Design review of a minibinder against a Bacteroidota serine acetyltransferase

The site on this serine acetyltransferase from Bacteroidota poses a problem of mixed chemistry. Its helices carry many lysines and arginines, interspersed with leucines and aromatic rings, so a binder must cover nonpolar surface while accommodating charges that are costly to take out of water.

Target sequence: MIRNKVDYKYYLAEDLKRYHVRFIDRFIFSENYQTLKYLRVLRRLEYLTNIKKNIFRKIEYYYAFWNYRRLCFRTKMRIGINTCGPGLYIPHIGFLIVVARSRVGKNCIITPGVVIGTKHTFDNVPTIGDNVEIALGAKIIGKVSIGNNVIIAPNSVVVKDIPDNCVVSGIPAKIIKKDGMKVNFN

Starting binder, 63 residues: SSFFREMSREDKIIYLIIQMIITFLLGDDDLFDDYFSILMDYLSGDDDDDEDADEFYDLFVNN

This is the structural model for those sequences.
Amino acid sequence: MIRNKVDYKYYLAEDLKRYHVRFIDRFIFSENYQTLKYLRVLRRLEYLTNIKKNIFRKIEYYYAFWNYRRLCFRTKMRIGINTCGPGLYIPHIGFLIVVARSRVGKNCIITPGVVIGTKHTFDNVPTIGDNVEIALGAKIIGKVSIGNNVIIAPNSVVVKDIPDNCVVSGIPAKIIKKDGMKVNFN
Amino acid sequence: SSFFREMSREDKIIYLIIQMIITFLLGDDDLFDDYFSILMDYLSGDDDDDEDADEFYDLFVNN
Repeated sequence: MIRNKVDYKYYLAEDLKRYHVRFIDRFIFSENYQTLKYLRVLRRLEYLTNIKKNIFRKIEYYYAFWNYRRLCFRTKMRIGINTCGPGLYIPHIGFLIVVARSRVGKNCIITPGVVIGTKHTFDNVPTIGDNVEIALGAKIIGKVSIGNNVIIAPNSVVVKDIPDNCVVSGIPAKIIKKDGMKVNFN
Repeated sequence: SSFFREMSREDKIIYLIIQMIITFLLGDDDLFDDYFSILMDYLSGDDDDDEDADEFYDLFVNN
């Protein structure tokens, strides 16, 4: 969570490492520029949300919130404030949802069509560890815990807990590799 | 080093305001946002805002 300016600078630095953005990309609407811009606006809003604010910071907070809403509309991406850890990589513009109150660890990858969402009530939200790759169109729904170093295959539907160091696939998602070794289906 | 780093605090604030007006008139809302963020750091009175503004400018505006 970004609680101060030191955290804010750290999150920006870690996020920036994931992107290769050139000056020309600003003018040609490259996807990496656009997803990085979305993330920079999100991080600024997270910072302003979590600090004590004088009048200038309050003015900036309302602008940042409006701008975040505008970019959500422009990109079709909706990442809840204070949900994702540093080093978040979003390689492509496209519909995605990370529901409020959910948690996503550091160095994760989120791709188009992904939904990290509730089941039944708004408190039933996923908790996702570090170094998780969430492939195109995957759904992670409800109060599930996903460990570290997990790969979620395209279009998988995750509705149960996943331990560390797994690859999962399917509808519903099942573990197909654990600790680098293929797992027999039971 | 950037041209921005060598300006006085007052000159930086004036420069940022001018750049916000220019970027608003040109419709460059992404660059407007970057200048606005830097300006708000100065106006909010952070003790290290000058160093942070220089780093931010080099990373996101002057890149």

All structures and binding outcomes described here are computed, and none is measured. Each candidate is made from the parent sequence, the best binder so far, and compared with it. Residues belong to the binder unless identified as the target's.

Candidate 1. Mutating Asp33 to Met and Glu55 to Lys likely disfavors complex formation. In the parent, Asp33 on helix 2 forms a salt bridge with target Lys37 and a hydrogen bond with target Asn67, while Glu55 on helix 3 pairs with target Lys9. The candidate has no reliable pose, but removing one negative charge and reversing another plausibly weakens attraction to these lysines.

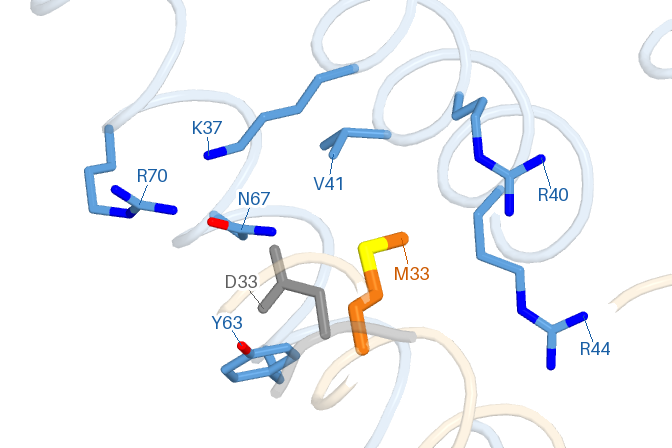
Asp33 to Met near target Lys37, Tyr63 and Asn67, with the old side chain gray, the new one orange and target residues blue. Only one of the repeated predictions is pictured each time, with dashes for its possible hydrogen bonds; the description keeps to bonds found in a majority of the models.

Candidate 2. Changing Leu43 to Trp and Phe60 to Gln within the binding region is predicted to disfavor binding. The parent's Leu43 rests against target Phe56, and Phe60 on helix 3 lies against target Leu12, Leu16 and Arg40. Polar glutamine may suit those leucines poorly, or tryptophan may be too bulky; the new pose is too uncertain to tell.

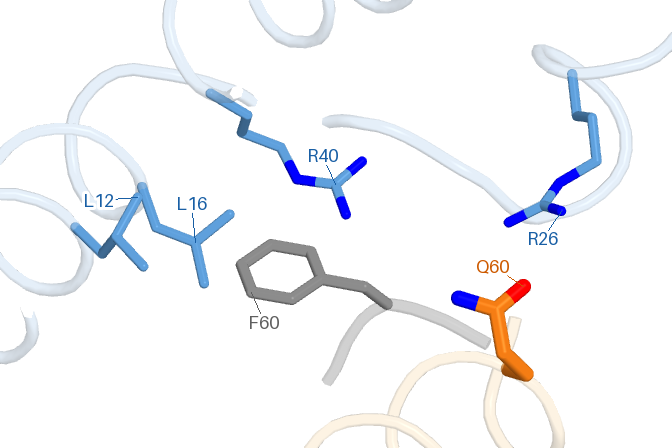
Phe60 to Gln, laid onto the parent's pose, near target Leu12, Leu16 and Arg40.

Candidate 3. After mutation of Asp30 to Tyr and Met40 to His, predicted affinity is much lower. Asp30 on helix 2 normally pairs with target Arg74 and has a backbone hydrogen bond with target Lys37, while Met40 touches target Glu60. No dependable pose emerges, though tyrosine's inability to form a salt bridge is one likely cost.

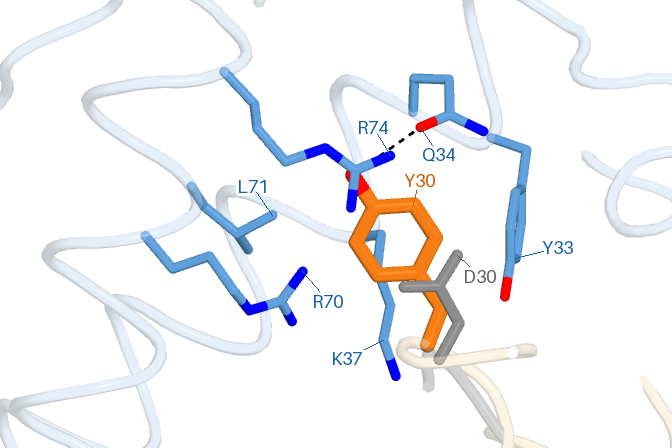
Asp30 to Tyr near target Tyr33, Lys37 and Arg74.

Candidate 4. Mutating Asp33 to Ser and Glu55 to Asp likely favors complex formation. Ser33 gives up a salt bridge but hydrogen bonds to target Lys37 and Asn67 and still touches target Tyr63, suggesting that a small polar group suffices. Asp55 keeps the pairing with target Lys9. Elsewhere, binder Phe56 gains contact with that lysine, and Asp29 loses its bridge to target Arg70. Both mutations carry forward, with their separate contributions unknown.

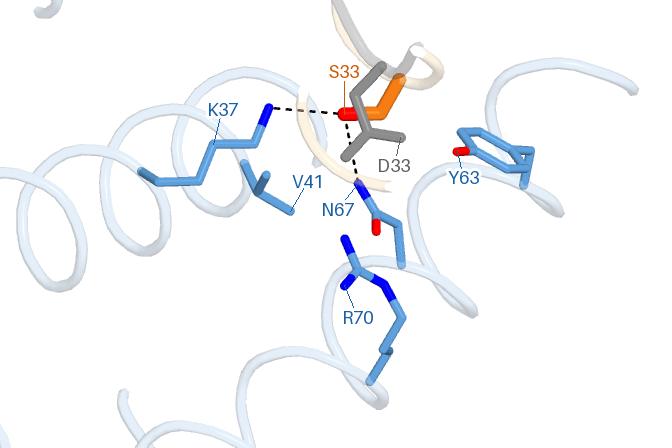
Asp33 to Ser near target Lys37, Tyr63 and Asn67.

Candidate 5. Changing Ser33 to Tyr, Met40 to Val and Phe56 to Tyr at the interface is predicted to disfavor binding strongly. Tyr33 spreads over target Val41, Arg44, Tyr63 and Ala64 and hydrogen bonds to target Glu60, abandoning target Lys37 and Asn67. Val40 adds contact with target Phe56 and Arg57, Tyr56 trades target Lys5 for Leu12, and Asp41 loses a bridge to target Lys5. The added packing apparently fails to repay the lost polar bonds.

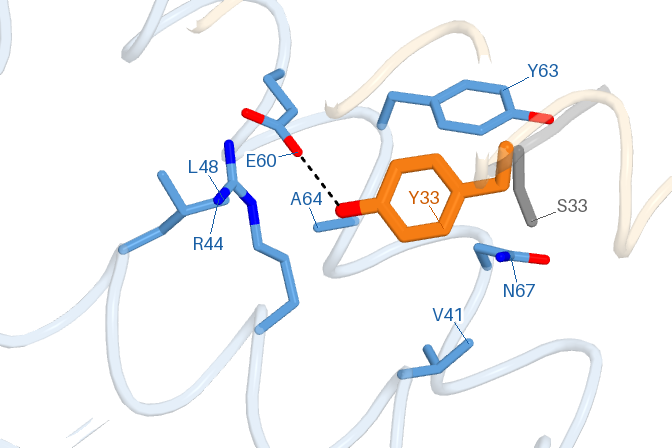
Ser33 to Tyr near target Val41, Arg44, Glu60 and Tyr63.

Candidate 6. After mutation of Asp34 to Trp, Ser44 to Ile and Asp47 to Tyr, predicted affinity is about the same. Position 34 loses its bridges to target Lys37 and Arg40, Ile44 exchanges hydrogen bonds for packing against target Phe56 and Arg57, and Tyr47 grazes target Lys5. The binder shifts, so that Asp30 leaves target Arg70 and Arg74 for Arg40 while Asp29 pairs with target Lys37 and Arg70. These new pairs may offset the losses. The parent sequence stays.

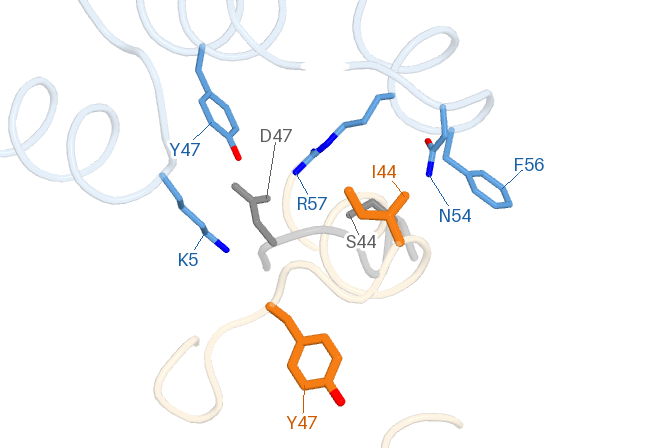
Ser44 to Ile and Asp47 to Tyr near target Lys5, Phe56 and Arg57.

Candidate 7. Mutating Ser37 to Ala and Asp47 to Pro likely favors complex formation. Ala37 retains the backbone hydrogen bond with target Arg44, and position 47 has no lasting target contact before or after. Relative to the parent, Phe60 gains contact with target Leu16 and Leu43 loses target Phe56. The contacts do not clearly explain the gain, which might reflect alanine's helix preference or proline's rigidity. Both mutations join the parent sequence.

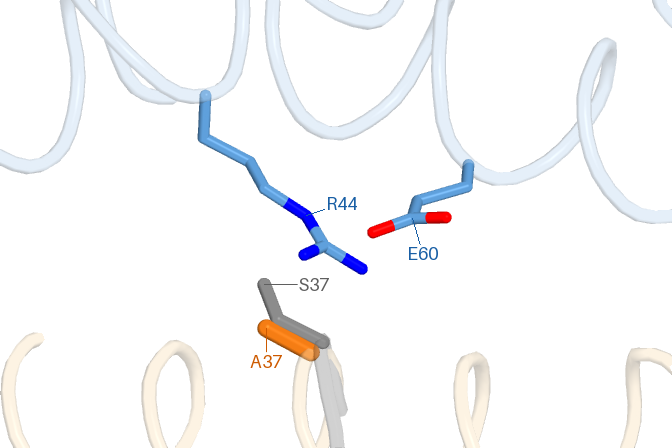
Ser37 to Ala near target Arg44 and Glu60.

Candidate 8. Changing Asp30 to Met, Asp34 to Glu and Phe56 to Leu within the binding region is expected to disfavor binding greatly. In the parent, Asp30 bridges target Arg70 and Arg74, Asp34 bridges target Lys37 and Arg40, and binder Phe56 covers target Lys5, Tyr8 and Leu12. The candidate cannot be placed with confidence. Losing the charge at 30 is a plausible cause, but the longer acid and missing ring may also matter.

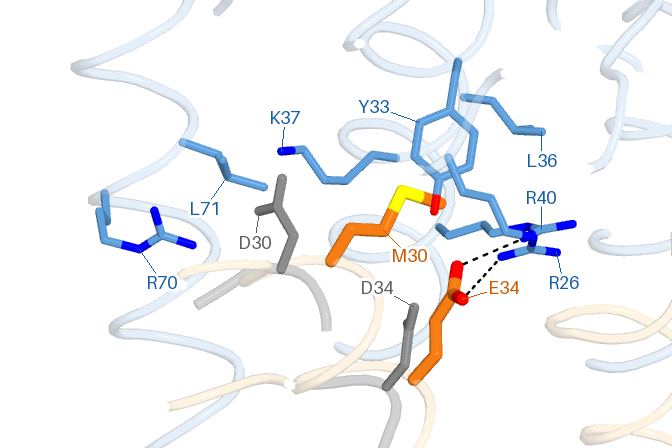
Asp30 to Met and Asp34 to Glu near target Lys37, Arg40 and Arg70.

Candidate 9. After mutation of Asp29 to Leu and Phe60 to Leu, modelled affinity is far lower. Leu29 touches target Arg70 as the aspartate does. Leu60 keeps target Leu12 and Arg40, adding a backbone hydrogen bond with the latter, but misses target Leu16. Despite some new contacts elsewhere, Asp34 loses its bridge to target Arg40 and Ser33 its bond to target Lys37. The smaller side chain at 60 may seat the binder less well.

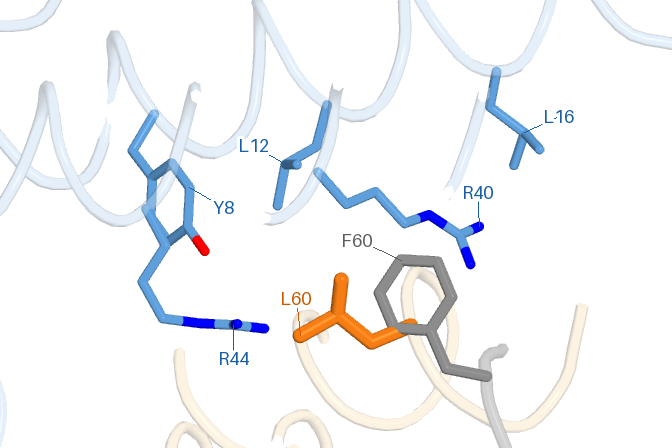
Phe60 to Leu near target Leu12, Leu16 and Arg40.

Candidate 10. Mutating Asp29 to Leu and Leu59 to Met likely disfavors complex formation. Leu29 adds contact with target Trp66, while position 59 moves from target Leu16 to Leu12. Phe60 also loses target Leu16. Uncovering that leucine, or removing an acid beside target Arg70, could account for the decline.

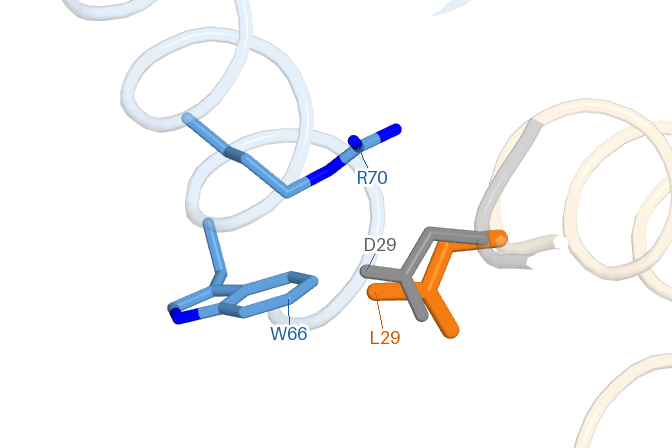
Asp29 to Leu near target Trp66 and Arg70.

Candidate 11. Changing Leu25 to Phe, along with Asp29 to Leu in the binding region, is predicted to disfavor binding. Position 25 on helix 1 makes no consistent target contact in either form, and Leu29 stays against target Arg70. Asp55 gains a bridge to target Lys9, but Leu59 and Phe60 both leave target Leu16, and Ser33 switches its hydrogen bond from target Lys37 to Tyr63. The cost may again lie in lost charge or looser packing elsewhere.

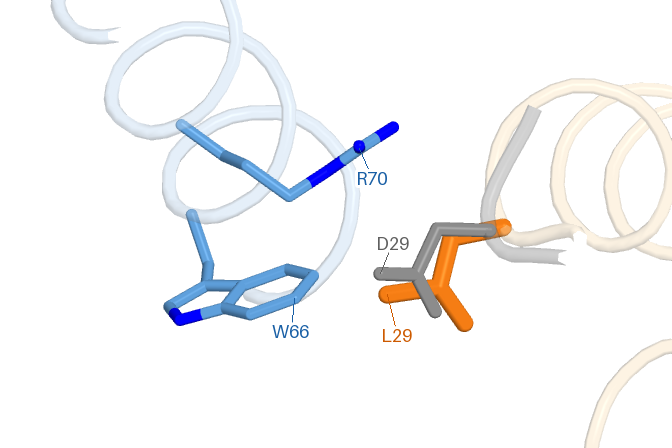
Asp29 to Leu beside target Trp66 and Arg70.

Candidate 12. After mutation of Ala37 to Thr and Phe60 to Leu, computed affinity is much lower. Thr37 lies against target Arg44 in place of the backbone hydrogen bond. Leu60 loses both target Leu12 and Leu16, and the bridges from Asp34 to target Arg40 and from Asp41 to target Lys5 disappear. Together with candidate 9, this suggests that leucine cannot fill the ring's place.

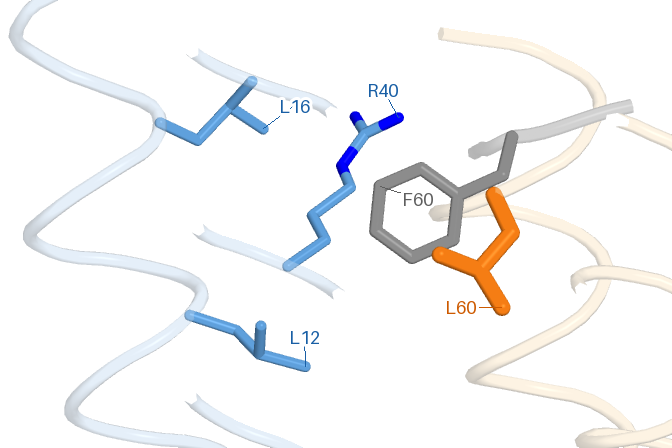
Phe60 to Leu beside target Leu12, Leu16 and Arg40.

Candidate 13. Mutating Ser33 to Gln and Asp49 to Lys likely disfavors complex formation strongly. The parent's Ser33 bonds to target Lys37, and Asp49 pairs with target Lys5 and Arg57. Without a trustworthy pose, the inference is that lysine repels those last two partners, while glutamine may be too long for serine's place.

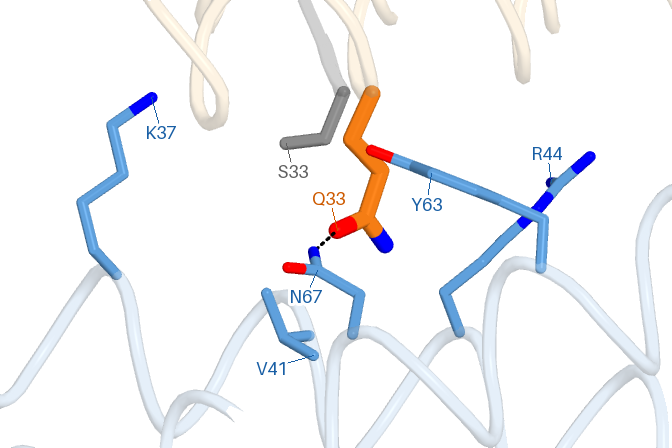
Ser33 to Gln near target Lys37, Tyr63 and Asn67.

Candidate 14. Changing Asp29 to Glu and Phe60 to Glu at the interface is predicted to disfavor binding greatly. Glu29 gains a bridge to target Arg70, but binder Glu60 keeps only target Arg40 and leaves both target leucines. Asp34 and Asp41 each lose a salt bridge, and Asp41 approaches the like charge of target Glu60. Even on this basic surface, an acid seems a poor substitute for nonpolar packing.

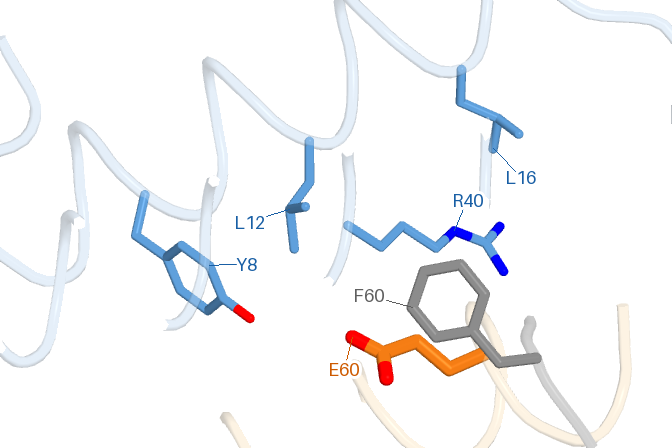
Phe60 to Glu near target Leu12, Leu16 and Arg40.

Candidate 15. After mutation of Asp28 to Glu and Asp30 to Lys, expected affinity is far lower. In the parent, Asp28 in a loop pairs with target Arg26, and Asp30 with target Arg70 and Arg74. The new pose is unresolved, but a positive charge facing two arginines is a likelier culprit than a lengthened acid.

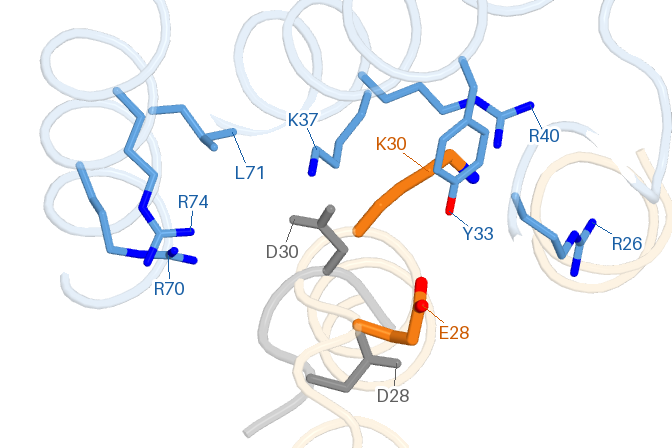
Asp30 to Lys and Asp28 to Glu near target Arg26, Lys37, Arg70 and Arg74.

Candidate 16. Mutating Ala37 to Thr, Asp52 to Val and Asn63 to Met likely favors complex formation. Val52 gives up bridges to target Lys5 and Lys9 but still lies against both and adds target Tyr8, while Asp46 picks up a bridge to target Lys5. Thr37 rests on target Arg44, and Met63 settles against target Val21, which asparagine only brushes. Added nonpolar contact may explain the gain, though no mutation is tested alone. All three carry forward.

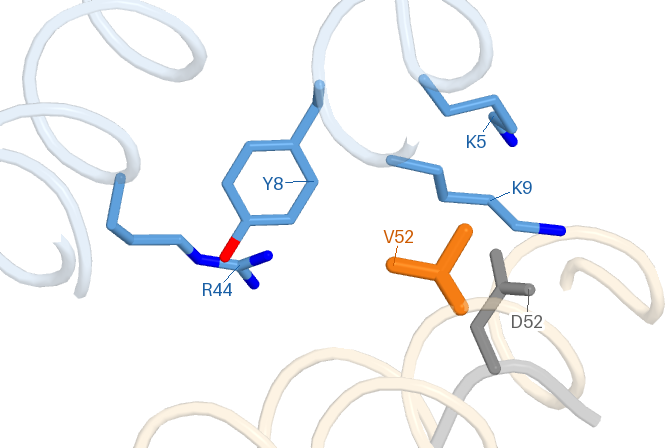
Asp52 to Val near target Lys5, Tyr8 and Lys9.

Candidate 16 is the best overall, with a confidently modelled interface and far better predicted binding than the start. It differs from the starting binder by Ser33, Thr37, Pro47, Val52, Asp55 and Met63.

Final sequence: SSFFREMSREDKIIYLIIQMIITFLLGDDDLFSDYFTILMDYLSGDPDDDEVADDFYDLFVNM

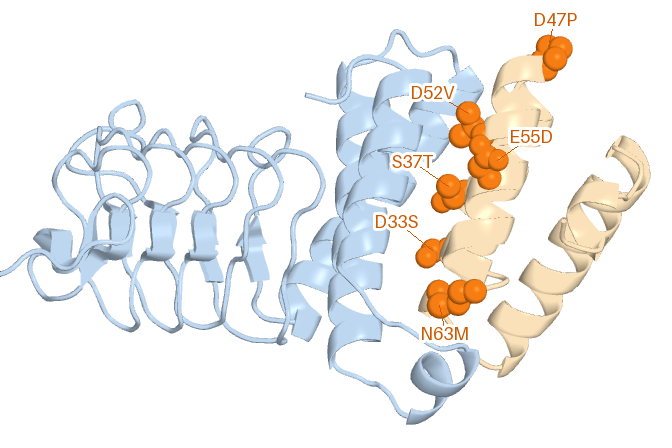
The final complex, with the target pale blue, the binder pale orange and side chains that differ from the start as orange spheres.

The predictions favor a binder whose helices 2 and 3 combine well-placed acids with nonpolar packing, although every preference is inferred from combined mutations. On helix 2, they favor aspartate at 30, facing target Arg70 and Arg74, and a small polar residue at 33, between target Lys37 and Asn67. Asp34 and Asp41 supply further salt bridges, though Asp34 can be lost without net cost in one shifted pose. Phe32 and Phe36 cover target Tyr63 and remain untested.

On helix 3, the predictions favor phenylalanine at 60 and nonpolar neighbours at 56 and 59, over the patch around target Leu12 and Leu16. Acids at 49 and 55 meet target Lys5, Arg57 and Lys9, while position 52 accepts valine. The changes to avoid are lysine at 30, 49 or 55, an uncharged residue at 30, a long or bulky one at 33, leucine at 29, and a smaller or polar replacement for Phe60.